User: What is the target, and where does the binder sit on it?

Model: It is a B3/B4 tRNA-binding domain-containing protein from Bacillales, possibly just one domain of it. The site spans loops, a helix and a strand, and is rich in positively charged side chains.

User: Here is the target: MKLTIDPQINEILGDFKIGVIHYNNITVSDSPQMLKGRLQLFQEQLFFELEDKEFTDFPGLLEWQLIWKALGADPSRYRPSAEALYRRIKKQNYLSVVDSAVDMNSFLSLQYEIPLGLYDADKISGDIEITVGTSTDRFEGLNNRTNTLTGILVSKDDEGAFGSPYVDSKRTAVTEQTKNAVHIFYLRPSMEKDTALQLLTAASNMFTGINGGDAEIYVV

And here is the starting minibinder: QLEIGVEYELNLTEAVEEAGYDSSDNEEVQKFLDDLESRPGIKVVDYDPYPDILYIIVKEADDQ

Predicted starting complex, target first:
């Protein structure tokens, strides 16, 4: 599958980039104690940091608020997912352990301060387009609600929208049955391509170190 | 009795349903939040669908 960015996005944002990792032959299982411990420790350290900082003091969160506003979205109603995680941590509503894929995705999103989407590649039909949603872009989300994503960034396949920096669909959710996944990194415009490739390489090594399999990376 | 200036935690789904909106539809949830914030005496501080919490502060109704 190929991933493309709708040109209208870069007409507004200038240098919008997407990091992509294709994982093959992974094994999703209960998170190992090492991952659970790292995730819990990171959240505890972040909680103390958030006592003295605003969310906009975190560069990735700030840039994503600016991206959201530039695209015409209201970040107070359709919050980018990385900031949503930070806000939960500020309230000490720490993330629950789910599985080795989801927990790694959450850890990386917190660490890099950007929205990440992790999807079952075998549930995606055809190529992926990153675009701005219309009134026909709707899905049953992991927030247990029907989401219509008008004016919100979406990932779309031949069957329609399946993900967003806001919310992801149940249709393409990673499960214990997932063998092949696509990992979408909603990068900051300020990040240089070579820096992005280094970030993706580190992320893929951490992910495959826990979940096995092989990884291929690129920036769009 | 709700106290002025105190932050309250409400169940988001229950608040949406009590107001007559469909909590299974995220557009209805957003409309509820907009309508709630338009009311004098209420400020929506934040909400979080995971763990399904709405945060509000009560303020004086004639506050301008």

How do they meet?

Model: Every structure and outcome here is computed, and none is measured in an experiment. The binder has 64 residues, so higher numbers always belong to the target. The binder's second helix lies against target Arg77, Tyr78 and the strand from Arg145 to Thr148. Its strands and loops reach Arg79, Arg87, Arg88 and Lys91. Each round is compared with the baseline, the best design so far.

User: How do E7H and L12I alter the way the binder recognises the target?

Model: Predicted recognition worsens, so the starting design remains the baseline. Glu7, in a binder loop, forms a salt bridge with Lys91, while Leu12 in the first helix only grazes Arg145. The variant has no reliable pose to inspect. Losing the negative charge is a plausible cause, but the branched isoleucine could also disturb the helix.

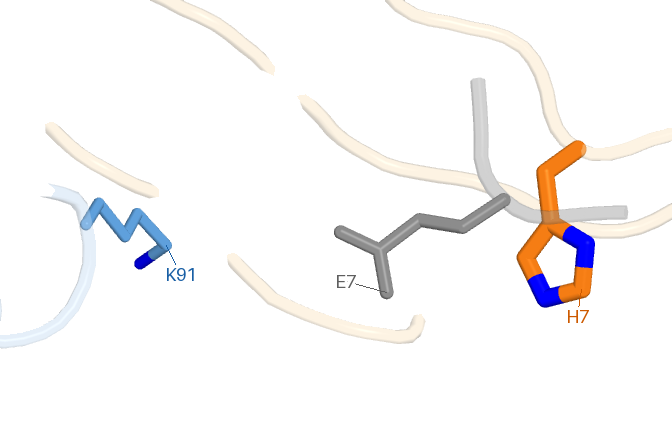
E7H beside target Lys91, with the old side chain in gray, the new one in orange and target residues in blue. Throughout, dashed lines are the polar contacts of just the one model drawn; the text counts only contacts that most of the models share.

User: Do N26Q, Q30N, D34T and Y50M leave the target bound more firmly than the baseline does?

Model: Yes, more firmly in the prediction, and all four are carried forward. In the second helix, Gln26 keeps the backbone hydrogen bond to Thr146 and the packing on Arg145 and Asn147. It gives up hydrogen bonds to Asn147 and Tyr166 but reaches Tyr78. Asn30 still rests on Arg77 and now hydrogen-bonds to Tyr78, while Thr34 replaces a salt bridge to Arg77 with a hydrogen bond.

In the loop, Met50 lies against Arg88, without the tyrosine's hydrogen bonds or its packing on Leu142 and Asn143. Asp48 also stops packing on Arg88. A better fit around Tyr78 may outweigh these losses, though no single mutation can take the credit.

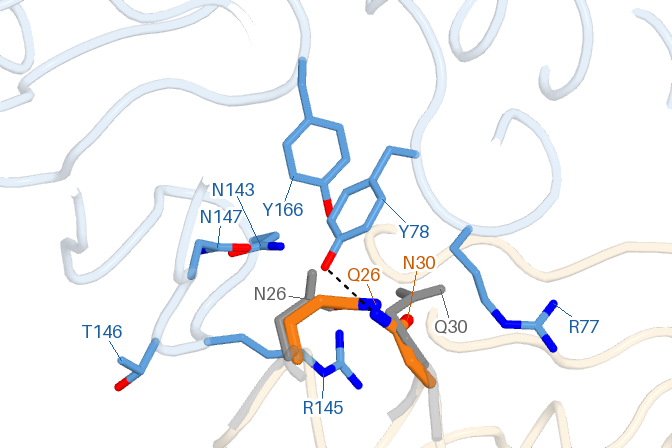
N26Q and Q30N among target Arg77, Tyr78, Asn143, Arg145, Thr146, Asn147 and Tyr166.

User: What happens to binding with D48E, P49Y and Y55W?

Model: It likely goes down, so the baseline stays. Asp48, in the second strand, has a salt bridge with Arg88, whereas the longer glutamate only packs there. Tyr49 trades proline's contact with Asn143 for a hydrogen bond to the Arg77 backbone. Trp55, in the third strand, still covers Lys91 but loses the hydrogen bond to Asn93.

Tyr47 rearranges to bond with Ser76, Arg77 and Arg79, and Met50 leaves Arg88. The new bonds apparently do not make up for the lost ones.

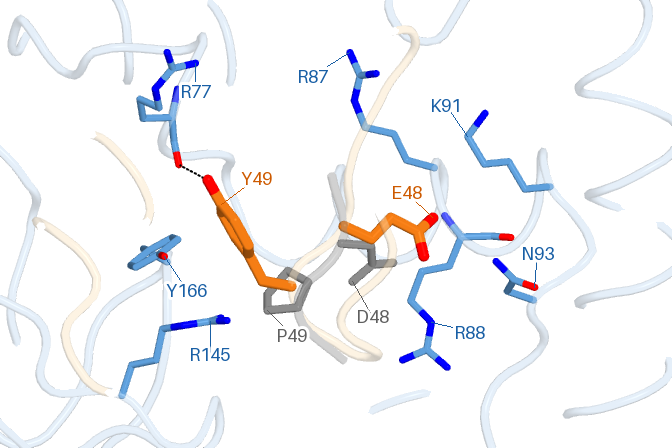
D48E and P49Y with target residues including Arg77, Arg87, Arg88 and Arg145.

User: If a variant with E7I, Q26F and V29N were built, would it beat the baseline?

Model: Probably not; it is predicted to fall short and is set aside. Ile7 loses the Lys91 salt bridge and finds no lasting partner. Phe26 keeps only the packing on Tyr78, and Asn29 hydrogen-bonds to Arg145 where valine packed against it.

The binder shifts, with Asp46 reaching Lys91 and Pro49 meeting Asn143 and Tyr166. Both backbone bonds to Thr146, from Ser24 and position 26, disappear, as do the contacts of Asn30 and Tyr47 with Arg77. That suggests the original alignment along the target strand is worth keeping.

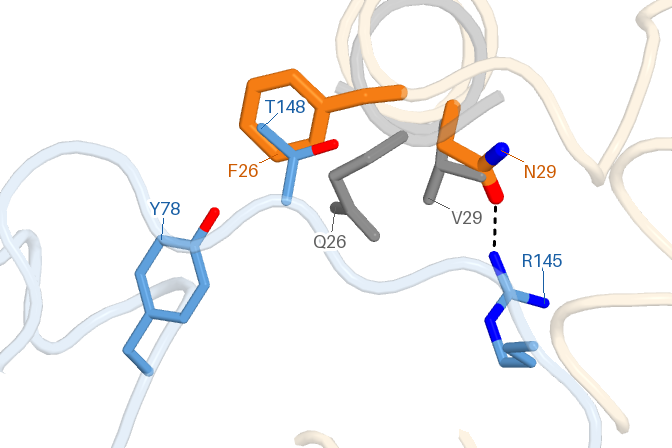
Q26F and V29N near target Tyr78, Arg145 and Thr148, with the old binder laid onto the new pose.

User: How do E27K, L33Q and P51L affect recognition?

Model: Predicted recognition worsens sharply, and none is kept. In the baseline, Leu33 of the second helix packs on Arg77, while Glu27 only brushes Thr148 and the loop's Pro51 lightly meets Arg88 and Asn93. The variant cannot be placed with confidence. Glutamine may be a poorer surface for the hydrocarbon part of arginine, and Lys27 reverses a charge near a positive site.

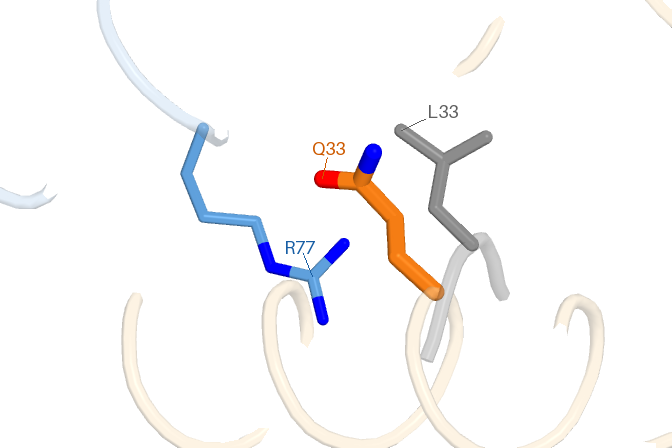
L33Q beside target Arg77.

User: Is the target held more firmly with Y47F, P49N and P51K?

Model: Yes, it is predicted to be, and this becomes the baseline. Phe47, in the second strand, lacks the hydroxyl for tyrosine's bond to the Arg77 backbone. It instead packs on Arg77 and Arg79, and its backbone hydrogen-bonds to Arg79. Asn49 exchanges packing on Asn143 for a hydrogen bond to Arg145. Lys51 lies along Arg88 and bonds to the Tyr94 backbone.

Gln26 leaves Tyr78 and gains hydrogen bonds to Asn143 and Arg145, while Met50 comes off Arg88. Replacing both prolines may let the loop settle against the target, although the mutations are not separated. A positive side chain is evidently tolerated at position 51.

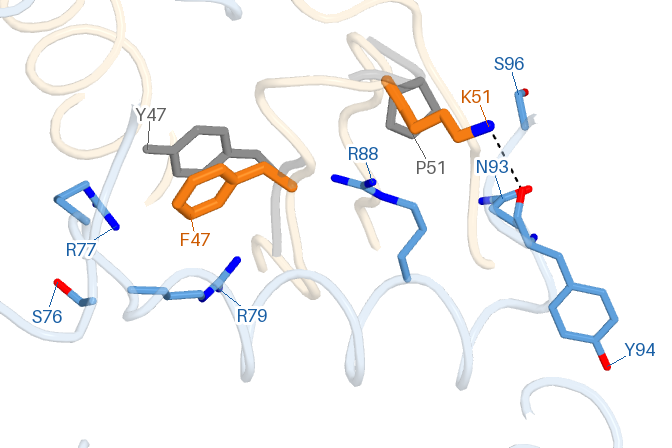
Y47F and P51K with target Ser76, Arg77, Arg79, Arg88, Asn93, Tyr94 and Ser96.

User: What do E27Q and Y55H do to binding?

Model: It likely drops a long way, leaving the baseline unchanged. Tyr55 packs on Lys91 and hydrogen-bonds to Asn93, and the smaller histidine may do neither well. Glu27 hardly touches the target, but glutamine removes a negative charge. With no dependable pose, either explanation remains open.

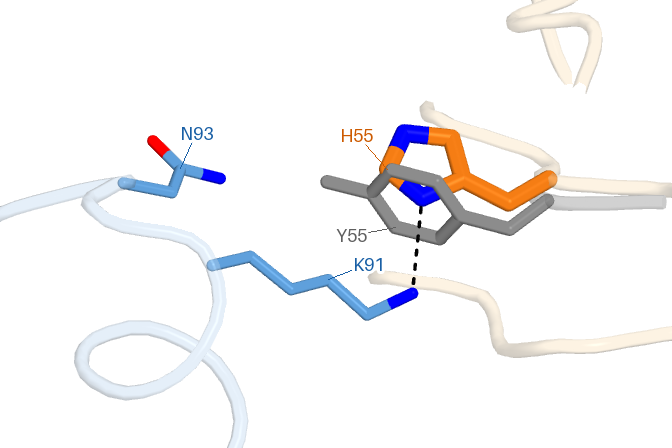
Y55H beside target Lys91 and Asn93.

User: Would a binder carrying Q26L, L33F, V45T and D46K outdo the baseline?

Model: Probably not; it is predicted to fall far short, so these are dropped. No convincing pose emerges. Asp46, in the second strand, forms salt bridges with Arg79 and Arg87, which a lysine would be expected to repel. Leu26 cannot make glutamine's side-chain hydrogen bonds, and Phe33 adds bulk where leucine meets Arg77. Val45 has only a glancing contact with Lys91.

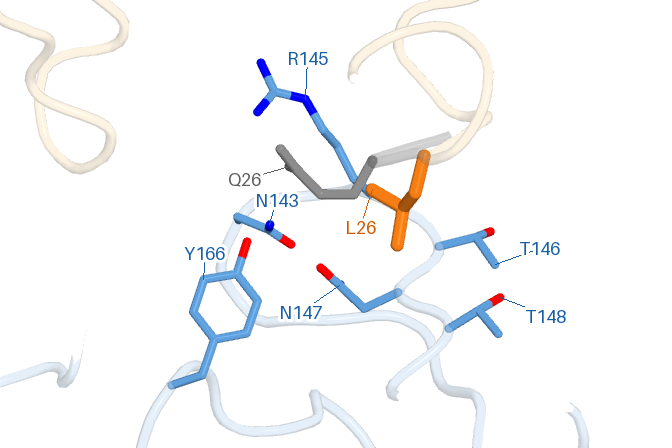
Q26L near target Asn143, Arg145 to Thr148 and Tyr166, with the variant laid onto the earlier design's pose.

User: How does recognition change with Q26P and F47Y?

Model: It is predicted to worsen greatly, and the baseline holds. The pose is too uncertain to read. Proline lacks both a backbone NH and a polar side chain, so it could disrupt the bonds from position 26 to Thr146, Asn143 and Arg145. Tyr47 restores a residue that earlier baselines accommodate, making proline the likelier cause, though the remodelled loop might now prefer phenylalanine.

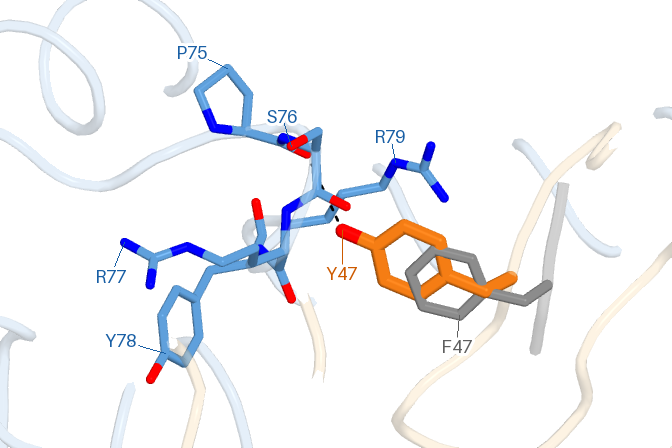
F47Y beside the target loop from Pro75 to Arg79.

User: Do Q26W, E27R and F47A give a firmer hold?

Model: No, the predicted hold is much weaker, and they are discarded. The binder has no trustworthy placement. Tryptophan puts a large ring in glutamine's polar niche, Arg27 adds positive charge, and alanine removes the ring that lies on Arg77 and Arg79. Any of these could contribute.

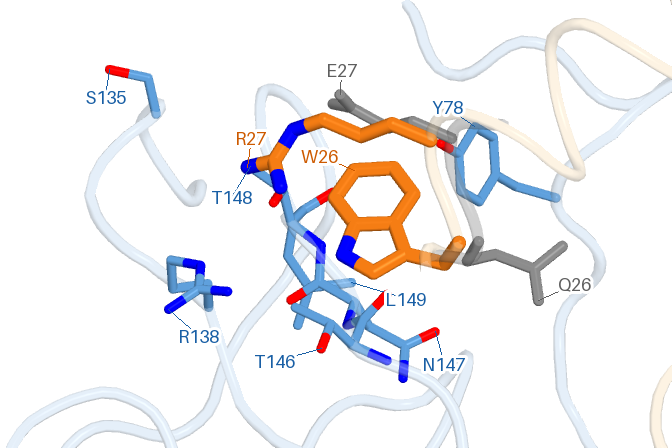
Q26W and E27R near target Tyr78, Arg138 and Thr146 to Leu149, with the variant laid onto the earlier design's pose.

User: Where does binding go with E37D and D46G?

Model: It likely falls steeply, so neither is kept. Glu37, in the second helix, forms a salt bridge with Arg77, and aspartate may be too short to reach. Gly46 removes the carboxylate shared by Arg79 and Arg87 and may loosen its strand. These are inferences from the baseline, since the variant's pose is unresolved.

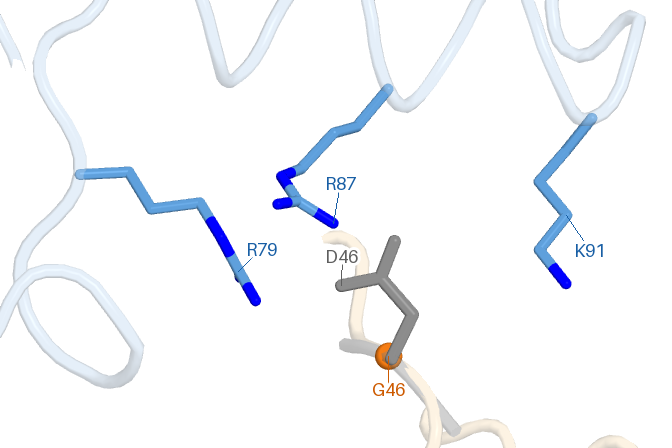
D46G near target Arg79, Arg87 and Lys91.

User: If built, would the L12H and F47L variant surpass the baseline?

Model: Probably not; the prediction puts it far behind, and the baseline stands. No reliable pose is found. Leucine keeps position 47 hydrophobic but lacks a flat aromatic face for Arg77 and Arg79. Leu12 makes so little contact with Arg145 that any harm from histidine might come through the binder's own fold.

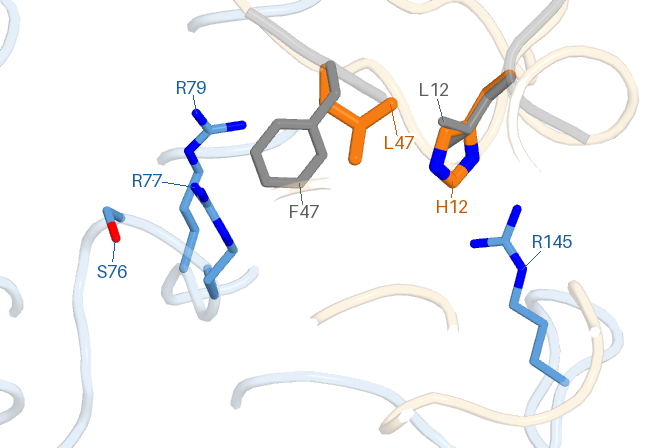
F47L and L12H with target Ser76, Arg77, Arg79 and Arg145, the variant laid onto the earlier design's pose.

User: How do T13S and D46E alter recognition?

Model: Predicted recognition improves, and both join the baseline. In the first helix, Thr13 has come to barely reach Arg145, whereas Ser13 hydrogen-bonds to it. Glu46 keeps the salt bridges with Arg79 and Arg87 and adds packing on Arg87 and Lys91, plausibly through its extra methylene. Lys51 loses its bond to the Tyr94 backbone. Both mutations add contacts, so either could account for the gain.

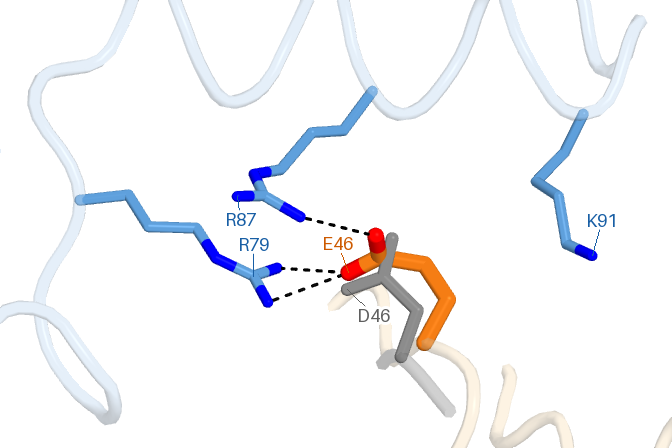
D46E among target Arg79, Arg87 and Lys91.

User: Do E7H and Q26D leave the target more firmly bound?

Model: No, far less firmly in the prediction, so they are not adopted. His7 makes no stable contact in place of the Lys91 salt bridge. Asp26 keeps the backbone bond to Thr146 but turns to Asn147 and the Thr148 backbone, abandoning Asn143 and Arg145.

Glu46 loses Arg79 and Lys91, and Phe47 loses its backbone bond to Arg79. New contacts from Asn49 to Tyr166 and Met50 to Arg88 apparently cannot compensate. Adding an acid near an arginine does not guarantee a salt bridge.

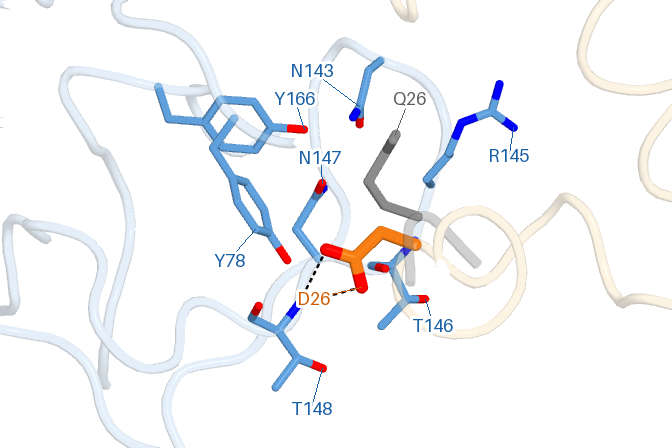
Q26D among target Tyr78, Asn143, Arg145 to Thr148 and Tyr166.

User: What happens to binding with L33N and I53S?

Model: It likely goes down a great deal, and the baseline is retained. The variant lacks a credible pose. Asparagine replaces the leucine surface against Arg77 with a short polar group. Ile53, in the third strand, scarcely meets Asn93, so serine there may matter more to the binder's fold.

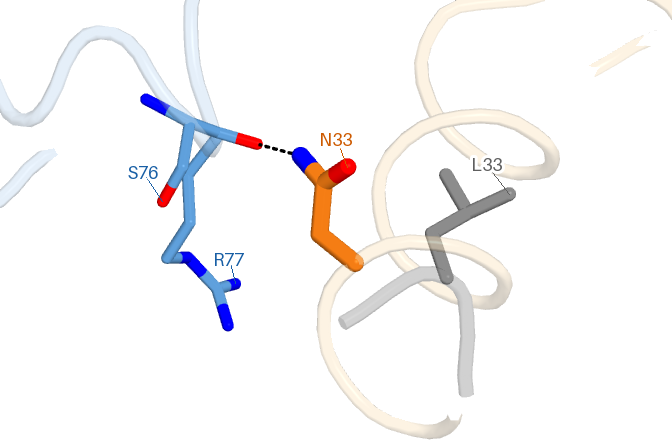
L33N beside target Ser76 and Arg77.

User: Which design is best overall?

Model: It carries T13S, N26Q, Q30N, D34T, D46E, Y47F, P49N, Y50M and P51K. Its modelled interface is confident, and its predicted binding is far better than the starting design's.

Its sequence is: QLEIGVEYELNLSEAVEEAGYDSSDQEEVNKFLTDLESRPGIKVVEFDNMKDILYIIVKEADDQ

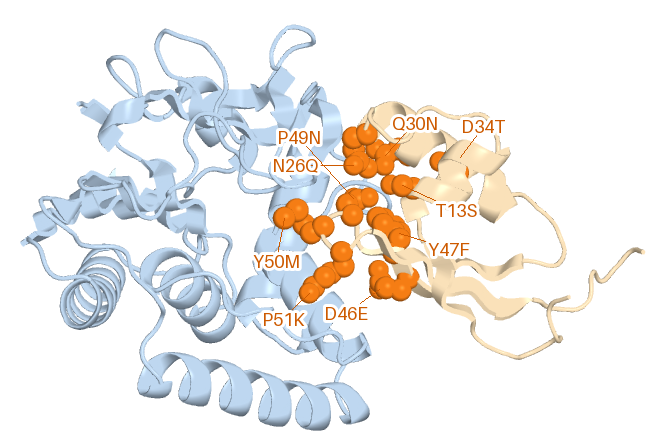
The whole final complex, with the target in pale blue, the binder in pale orange and side chains that differ from the start as orange spheres.

User: What does this target want from a binder?

Model: The predictions favor acids placed to reach its positive side chains: Glu7 for Lys91, Glu37 for Arg77, Glu46 for Arg79 and Arg87, Asp48 for Arg88, and Asp52 for Arg145. They also favor packing along those same side chains, with Leu33 on Arg77, Val29 on Arg145, an aromatic ring at 47 on Arg79, and Tyr55 on Lys91.

Backbone bonds from binder positions 24 and 26 to Thr146 appear to set the alignment. Position 26 does best with a neutral amide, glutamine in the best design. Small polar residues at 13, 30, 34 and 49 supply hydrogen bonds to Arg145, Tyr78 and Arg77.

The predictions discourage removing the acids at 7, 27 or 46, making position 33 polar, losing the ring at 47, replacing Tyr55, or putting a hydrophobic residue, proline or aspartate at 26. Every round combines mutations, so these preferences are inferred from patterns and none is established alone.